The target was a transglycosylase from Bacillus, possibly a single domain of it, with the sequence: MAVQCDECLKDFEVRPKERPLNNSGIEEMYFECPHCSKHYTVIITDRETRKLIRKVKRLRQTPDSVKEADEIQRQIKTKVDALKEEYRRA

The starting binder was a nanobody, numbered sequentially rather than by an antibody scheme: ELQLVESGGGLVQAGGSLTVSCAASGFSLDIYLMHWSRQAPGKERELVATIFYDGETLYADTVKGRFTISRDNAKNTLYLQMNSLKPEDTAMYYCARSLIGDISDYYWGQGTQVTVSG

Predicted starting complex, target first:
């Protein structure tokens, strides 16, 4: 999918990547404008958050687990919001 | 009973405006990534706009500045406000949900037709 960069106004294709942010299991999913390197953070996760992500994906394979999946997804959102705030300033 | 139901499509003149809606049931849309995609006849489906769980938005280059994605969490409804419409915007418009941790794992609605004439 082609999108317009907010900084340089050139078009680029979104290609998500993952990278570690430290040696303690903190990872970032992100993409960049290839023209000006504008960085877009999708999420920042720790090991616990990634376990929850795997759990919710497994529960989506079971139709009767919608409420449980929704509750775990809310926990994930709370954690990724907190991680994003902590690591965007680092 | 997970559902995404789009509505509000129709015929509109070039230069006009239209808002399409997507009512979500069976989940809370504010804790997922929500998207609008479109498919014109004979073309592949393309992503139009995304609103992230934290409220940030991203748009395709062809619609940026003209379209606005938004959500009303109280109504569990996603919106796409489309301004300065062009005939090239004629397509079936689909809302979609994806997991926070897997932005390509889409759950699709059935679509609403937008036709721009003139």

All structures and changes in binding described here were predicted by computation, and none was observed experimentally.

## Step 1: Gly101→Phe

Compared with the starting design, Gly101→Phe in CDR3 was predicted to leave affinity about the same. Neither binder could be placed reliably on the target, so the added ring had no identifiable partner. The starting design was retained.

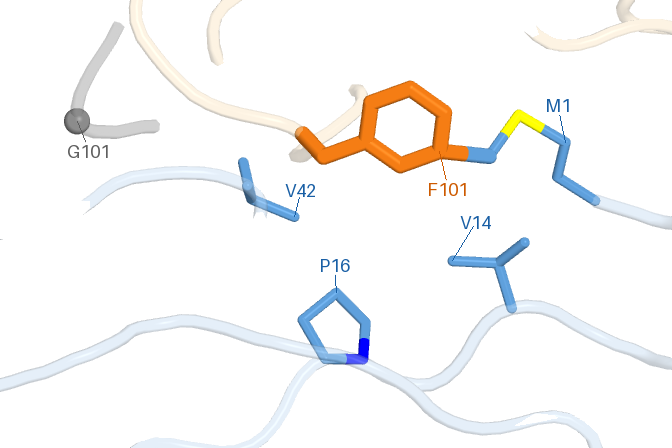
Gly101→Phe near target Met1, Val14, Pro16 and Val42 (blue), with the old binder laid onto the new pose, the old residue gray and the new one orange. Each close-up shows one of several predicted models, with close polar atoms joined by dashes; the text follows the consensus of the predictions, so the two can differ.

## Step 2: Ile31→Glu/Ile100→Asn

Ile31→Glu/Ile100→Asn rendered the binder less potent in the prediction and was set aside. Both replacements exchanged a hydrophobic side chain for a polar one, in CDR1 and CDR3 respectively, but there were no dependable contacts to explain the decline.

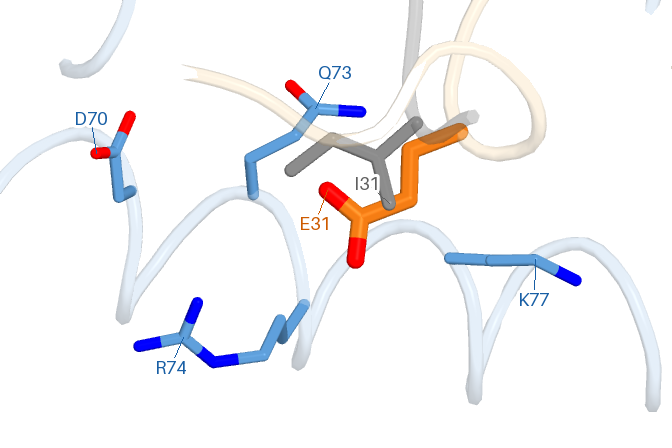
Ile31→Glu, with target Asp70, Gln73, Arg74 and Lys77.

## Step 3: Ile31→Tyr

Predicted binding after Ile31→Tyr was better than that of the starting design, and the replacement was carried forward. The previously uncertain complex now had a defined arrangement. Binder Tyr31 lay against Asp70, Gln73 and Arg74 on a target helix, and its backbone formed a hydrogen bond to Gln73. A broad ring probably covered these polar side chains better than isoleucine could.

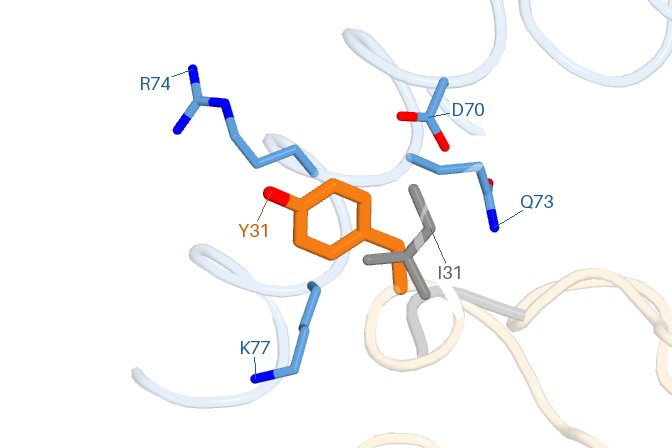
Ile31→Tyr, with target Asp70, Gln73, Arg74 and Lys77.

## Step 4: Ser28→Lys

Introducing Ser28→Lys brought a large decline in computed binding relative to the best design so far, and it was discarded. This CDR1 serine had hydrogen-bonded to target Asp70 through both its backbone and its hydroxyl, whereas the variant had no reliable placement. Although lysine complements aspartate in charge, it may have been too long to preserve that close geometry.

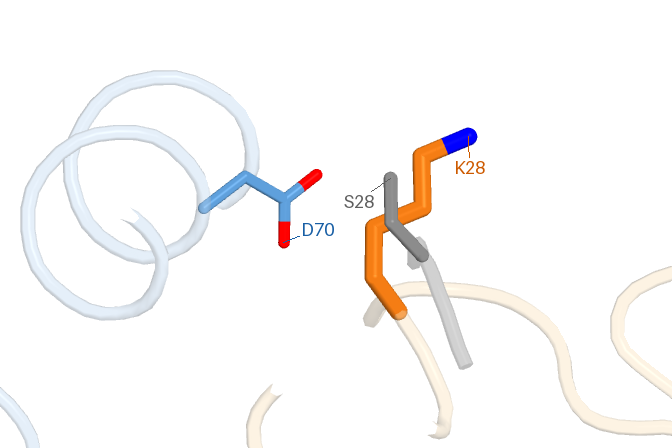
Ser28→Lys beside target Asp70.

## Step 5: Ser28→Lys/Thr50→Ile

Ser28→Lys/Thr50→Ile, compared with the best design so far, was predicted to reduce affinity greatly and was not kept. Thr50 in CDR2 had only grazed target Met1, and the variant's contacts were uncertain. The lysine alone had already caused a large loss, which a more hydrophobic residue at binder position 50 did not repair.

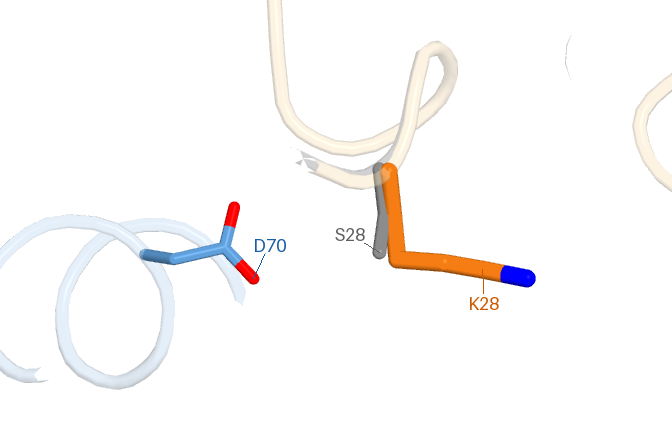
Ser28→Lys in the double variant, beside target Asp70.

## Step 6: Leu58→Ile/Ile100→His

Leu58→Ile/Ile100→His made the modelled binder far less potent and was rejected. Leu58 in CDR2 had rested on target strand residues Val3 and Phe31, and Ile100 in CDR3 on target Ile43, Ile76 and Lys77. No trustworthy arrangement remained. Altered branching at the first site or a polar ring at the second could have disturbed this largely hydrophobic packing.

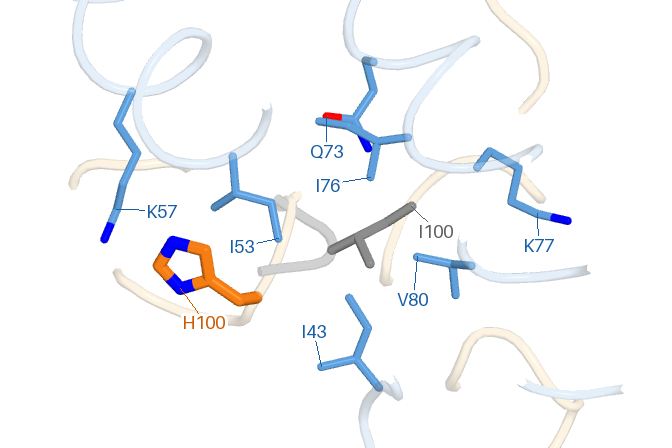
Ile100→His among target residues including Ile43, Ile53, Ile76 and Lys77.

## Step 7: Tyr32→Arg

Expected binding after Tyr32→Arg was far worse than that of the best design so far, so the tyrosine stayed. Tyr32 in CDR1 had hydrogen-bonded to target Asp70 and leaned against Gln73, while the arginine variant could not be positioned with confidence. A flexible cation was apparently no substitute for a rigid, hydroxyl-bearing ring, even beside an acid.

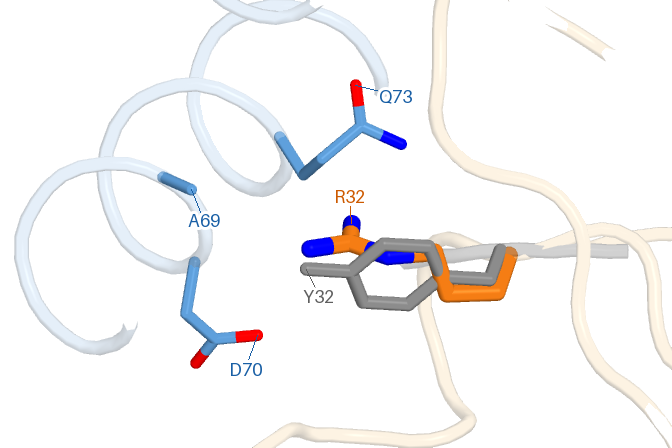
Tyr32→Arg laid onto the earlier design's pose, with target Ala69, Asp70 and Gln73.

## Step 8: Tyr32→Phe

Introducing Tyr32→Phe gave a decline in predicted binding, and the replacement was dropped. Phenylalanine kept the ring but lacked the hydroxyl that had bonded to target Asp70, and the binder's placement became uncertain. This suggested that the hydrogen bond mattered, while the milder loss than with arginine pointed to a contribution from the ring as well.

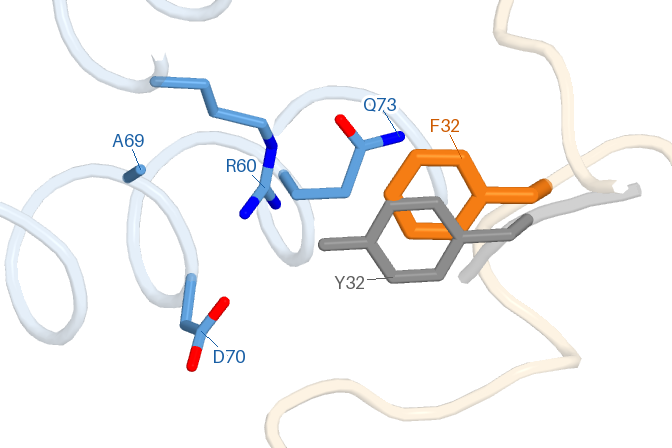
Tyr32→Phe, with target Arg60, Ala69, Asp70 and Gln73.

## Step 9: Ile100→Tyr/Asp105→Glu

Relative to the best design so far, Ile100→Tyr/Asp105→Glu was predicted to lower affinity sharply and was discarded. Asp105 in CDR3 had formed a salt bridge with target Arg60, and the variant gave no dependable complex. Glutamate kept the charge but lengthened its reach, while tyrosine added bulk where isoleucine had met target Ile43 and Ile76. Either could have spoiled the fit.

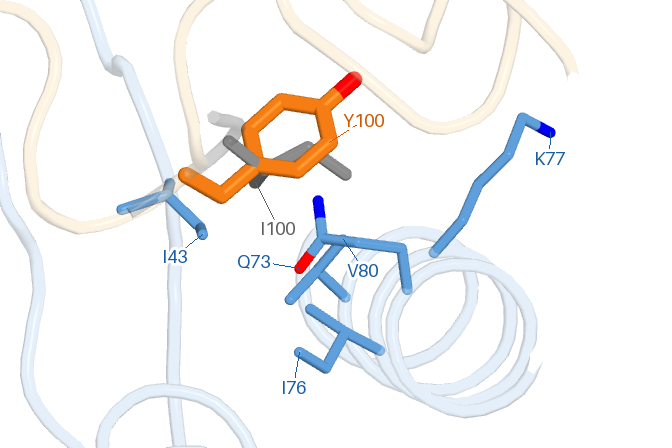
Ile100→Tyr, with target Ile43, Gln73, Ile76, Lys77 and Val80.

## Step 10: Tyr59→Ala/Asp105→Ile

Tyr59→Ala/Asp105→Ile left the binder less potent by prediction and was not adopted. Tyr59 in CDR2 had made only marginal contact with target Val3 and Gln4, and isoleucine at binder position 105 could not maintain the salt bridge to target Arg60. The variant's contacts were unresolved, and the effects of the two replacements could not be separated.

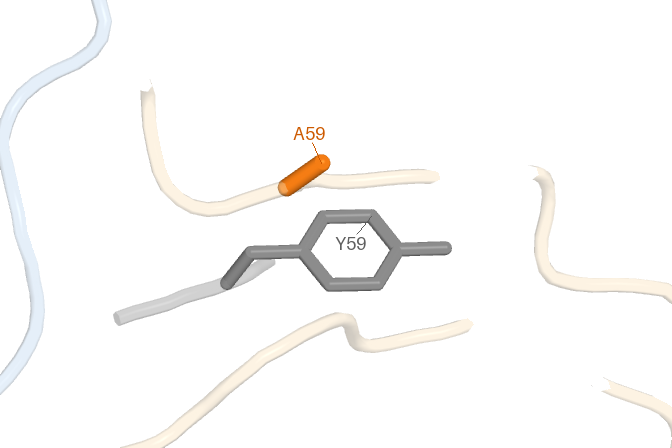
Tyr59→Ala, with no target residue close enough to be drawn.

## Step 11: Ile100→Arg

Computed binding after Ile100→Arg was far worse than that of the best design so far, and isoleucine was retained. The contacts with target Ile43, Ile76 and Lys77 gave way to an undefined complex. Because this replacement came alone, it showed that binder position 100 was itself sensitive, probably because a long cation suited neither the hydrophobic patch nor its bordering lysine.

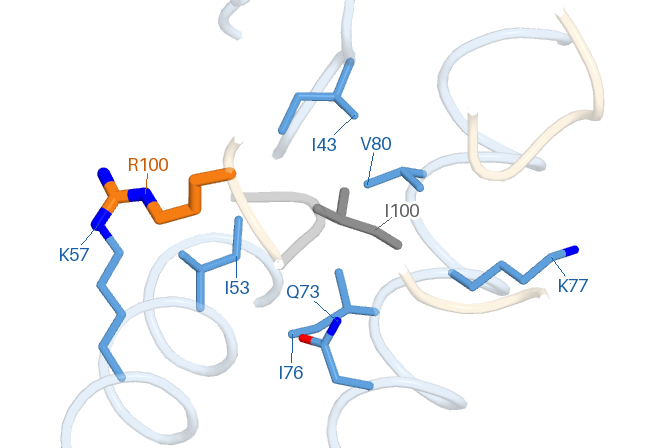
Ile100→Arg laid onto the earlier design's pose, near target Ile43, Ile53, Ile76 and Lys77.

## Step 12: Glu56→Met

Introducing Glu56→Met produced an improvement in predicted binding, and this variant became the best design so far. Glu56 in CDR2 had no consistent partner, whereas methionine lay against Tyr40 on a target strand. Binder Leu58 also gained contact with Tyr40, and binder Phe52 with target Phe31. A flexible nonpolar side chain plausibly consolidated packing on this aromatic surface, outweighing the loss of side-chain hydrogen bonds from binder Ser28 to target Asp70 and from binder Asp61 to target Gln4.

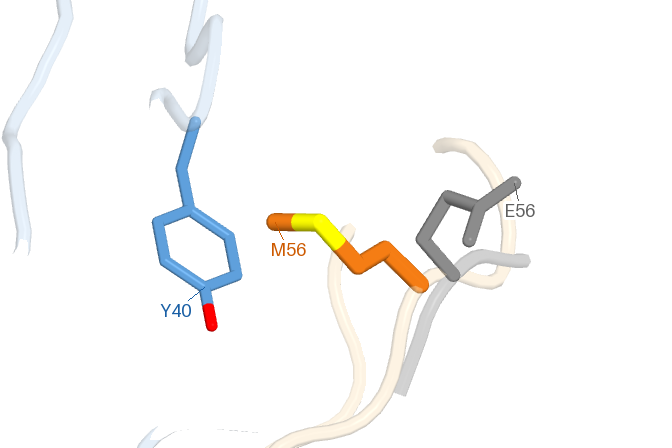
Glu56→Met beside target Tyr40.

## Step 13: Leu99→Pro

Leu99→Pro, compared with the best design so far, was predicted to roughly preserve affinity and was not carried forward. Leu99 in CDR3 had touched target Lys57 and Arg60, whereas proline reached only Arg60. Binder Asp102 also lost its contact with Lys57, which suggested that packing against this target lysine contributed little.

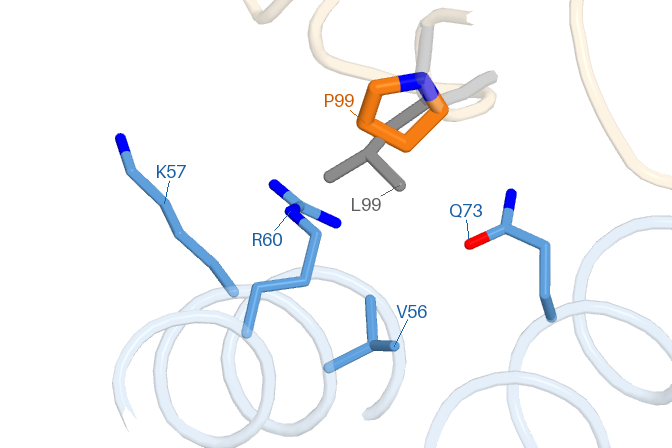
Leu99→Pro, with target Val56, Lys57, Arg60 and Gln73.

## Step 14: Ser28→Arg

Ser28→Arg rendered the binder far less potent in the computation and was rejected. By this stage the serine held target Asp70 only through its backbone, yet arginine still left the complex without a reliable arrangement. As with lysine, the difficulty therefore seemed to lie more in accommodating a long, charged side chain than in losing the hydroxyl.

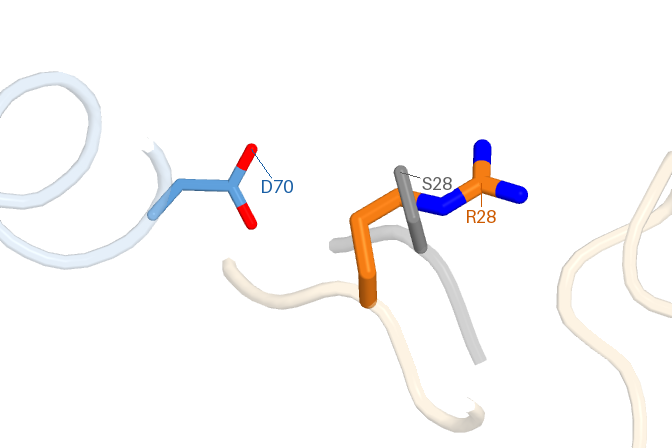
Ser28→Arg beside target Asp70.

## Step 15: Tyr31→Phe

Modelled binding after Tyr31→Phe was worse than that of the best design so far, so tyrosine was kept. The ring still covered target Asp70, Gln73, Arg74 and Lys77, but the backbone hydrogen bond to Gln73 disappeared. Elsewhere, binder Phe52 parted from the target's own Phe31, although a close approach of like charges between binder Arg97 and target Arg60 was also relieved. The hydroxyl may have helped indirectly to seat CDR1 on this polar helix.

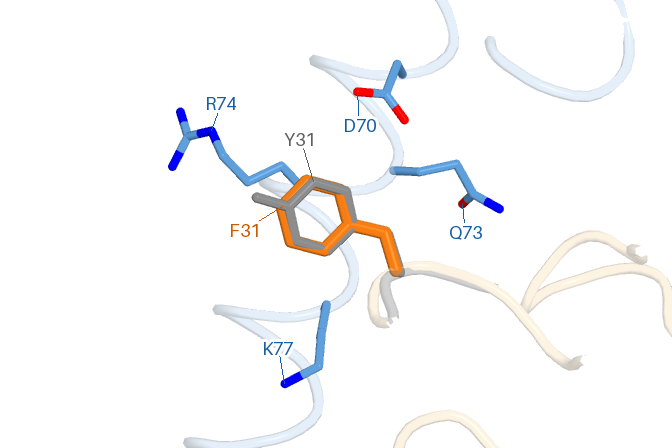
Tyr31→Phe, with target Asp70, Gln73, Arg74 and Lys77.

## Step 16: Tyr53→Leu/Asp105→His

Introducing Tyr53→Leu/Asp105→His yielded an improvement in computed binding, and both replacements were carried forward. Tyr53 in CDR2 had hydrogen-bonded to the backbone of target Val42 and contacted Ile43 and Val80, whereas leucine rested on target Lys77. Binder His105 stayed against target Arg60 without the former salt bridge.

Other CDR3 contacts shifted as well. Binder Asp102 now formed a salt bridge with target Arg60, and binder Arg97 no longer lay close to that like charge. Binder Ile100 exchanged target Lys77 for Val42 and Ile53. The gain may have come from this more hydrophobic seating and better distribution of charge, but neither replacement could be credited alone.

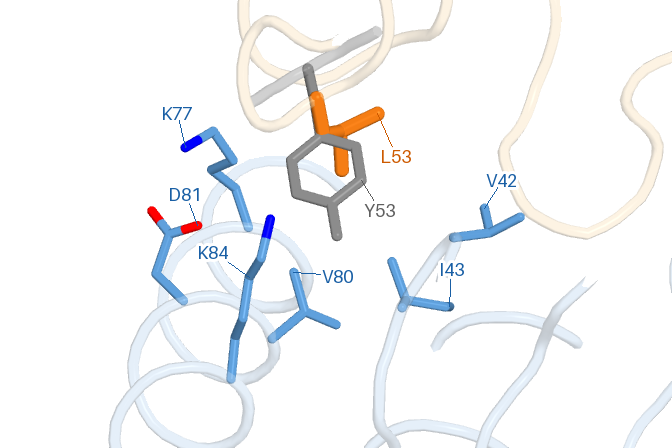
Tyr53→Leu near target residues including Val42, Ile43, Lys77 and Val80.

## Step 17: Tyr32→Lys/Met56→Ser

Against the best design so far, Tyr32→Lys/Met56→Ser was predicted to reduce affinity severely and was discarded. Binder Tyr32 had engaged target Asp70 and Gln73, and binder Met56 by now lay against target Phe31. The variant could not be placed reliably. Removing both the phenolic ring and the nonpolar methionine probably weakened two separate patches, in unknown proportion.

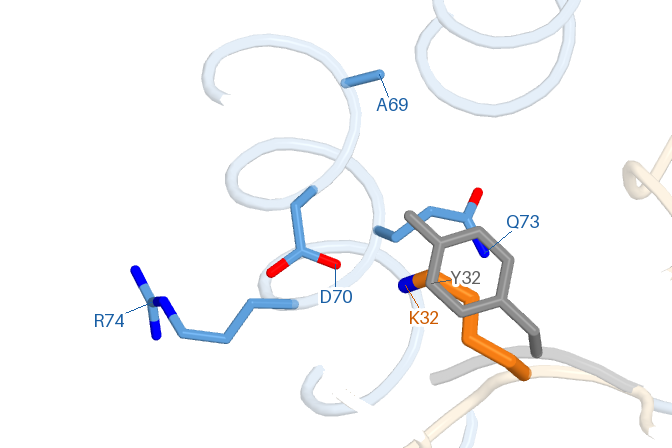
Tyr32→Lys laid onto the earlier design's pose, with target Ala69, Asp70, Gln73 and Arg74.

## Step 18: Tyr31→Asn

Tyr31→Asn made the binder far less potent in the prediction and was not kept. Asparagine preserved the backbone hydrogen bond to target Gln73 and the contacts with Gln73, Arg74 and Lys77, but no longer reached Asp70. Binder Ile100 also lost contact with target Ile53. These modest changes explained the large decline only partly, though they suggested that the breadth of the ring mattered.

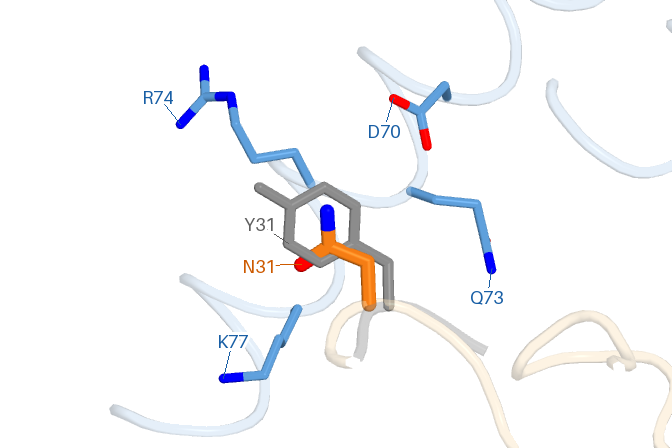
Tyr31→Asn, with target Asp70, Gln73, Arg74 and Lys77.

## The resulting design and the target's preferences

The best design overall was that of step 16, carrying Ile31→Tyr/Tyr53→Leu/Glu56→Met/Asp105→His. It was predicted to bind far better than the starting design, through a confidently modelled interface, and had the sequence: ELQLVESGGGLVQAGGSLTVSCAASGFSLDYYLMHWSRQAPGKERELVATIFLDGMTLYADTVKGRFTISRDNAKNTLYLQMNSLKPEDTAMYYCARSLIGDISHYYWGQGTQVTVSG

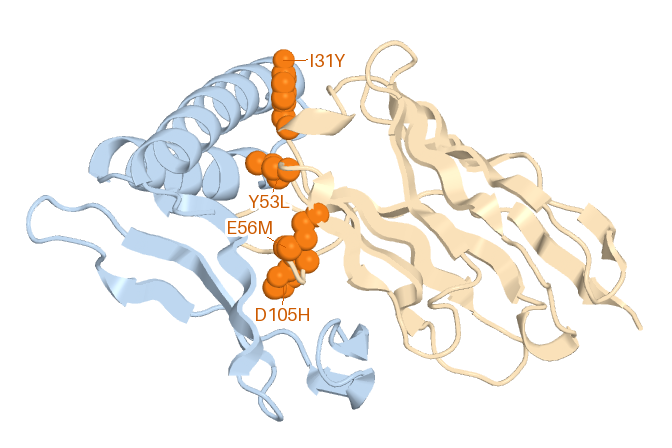
The whole final complex, with the target pale blue, the binder pale orange and the side chains that differ from the start shown as orange spheres.

On the target helix bearing Asp70 and Gln73, the predictions favored tyrosine at both binder positions 31 and 32, the first to cover the surface and the second to hydrogen-bond to Asp70. Even phenylalanine fell short at each. They also favored a small serine at binder position 28, and disfavored lysine or arginine there and arginine at 32, despite the nearby acid.

On the target strands carrying Val3, Phe31, Tyr40 and Val42, the predictions favored nonpolar CDR2 side chains, with methionine rather than glutamate at position 56 alongside binder Phe52 and Leu58. Salt bridges from binder Asp54 to target Lys84 and from binder Lys64 to target Asp6 accompanied this packing, although neither position was varied.

In CDR3, the predictions favored an aliphatic Ile100 against target Val42, Ile43 and Ile53. Every variant with a charged, polar or aromatic residue there fared worse, although only arginine was tested alone. Target Arg60 was met by binder Leu99, Asp102 and His105, and the histidine was favored in combination with binder Leu53, so that pair would best be kept together, with an acidic partner for the arginine close by.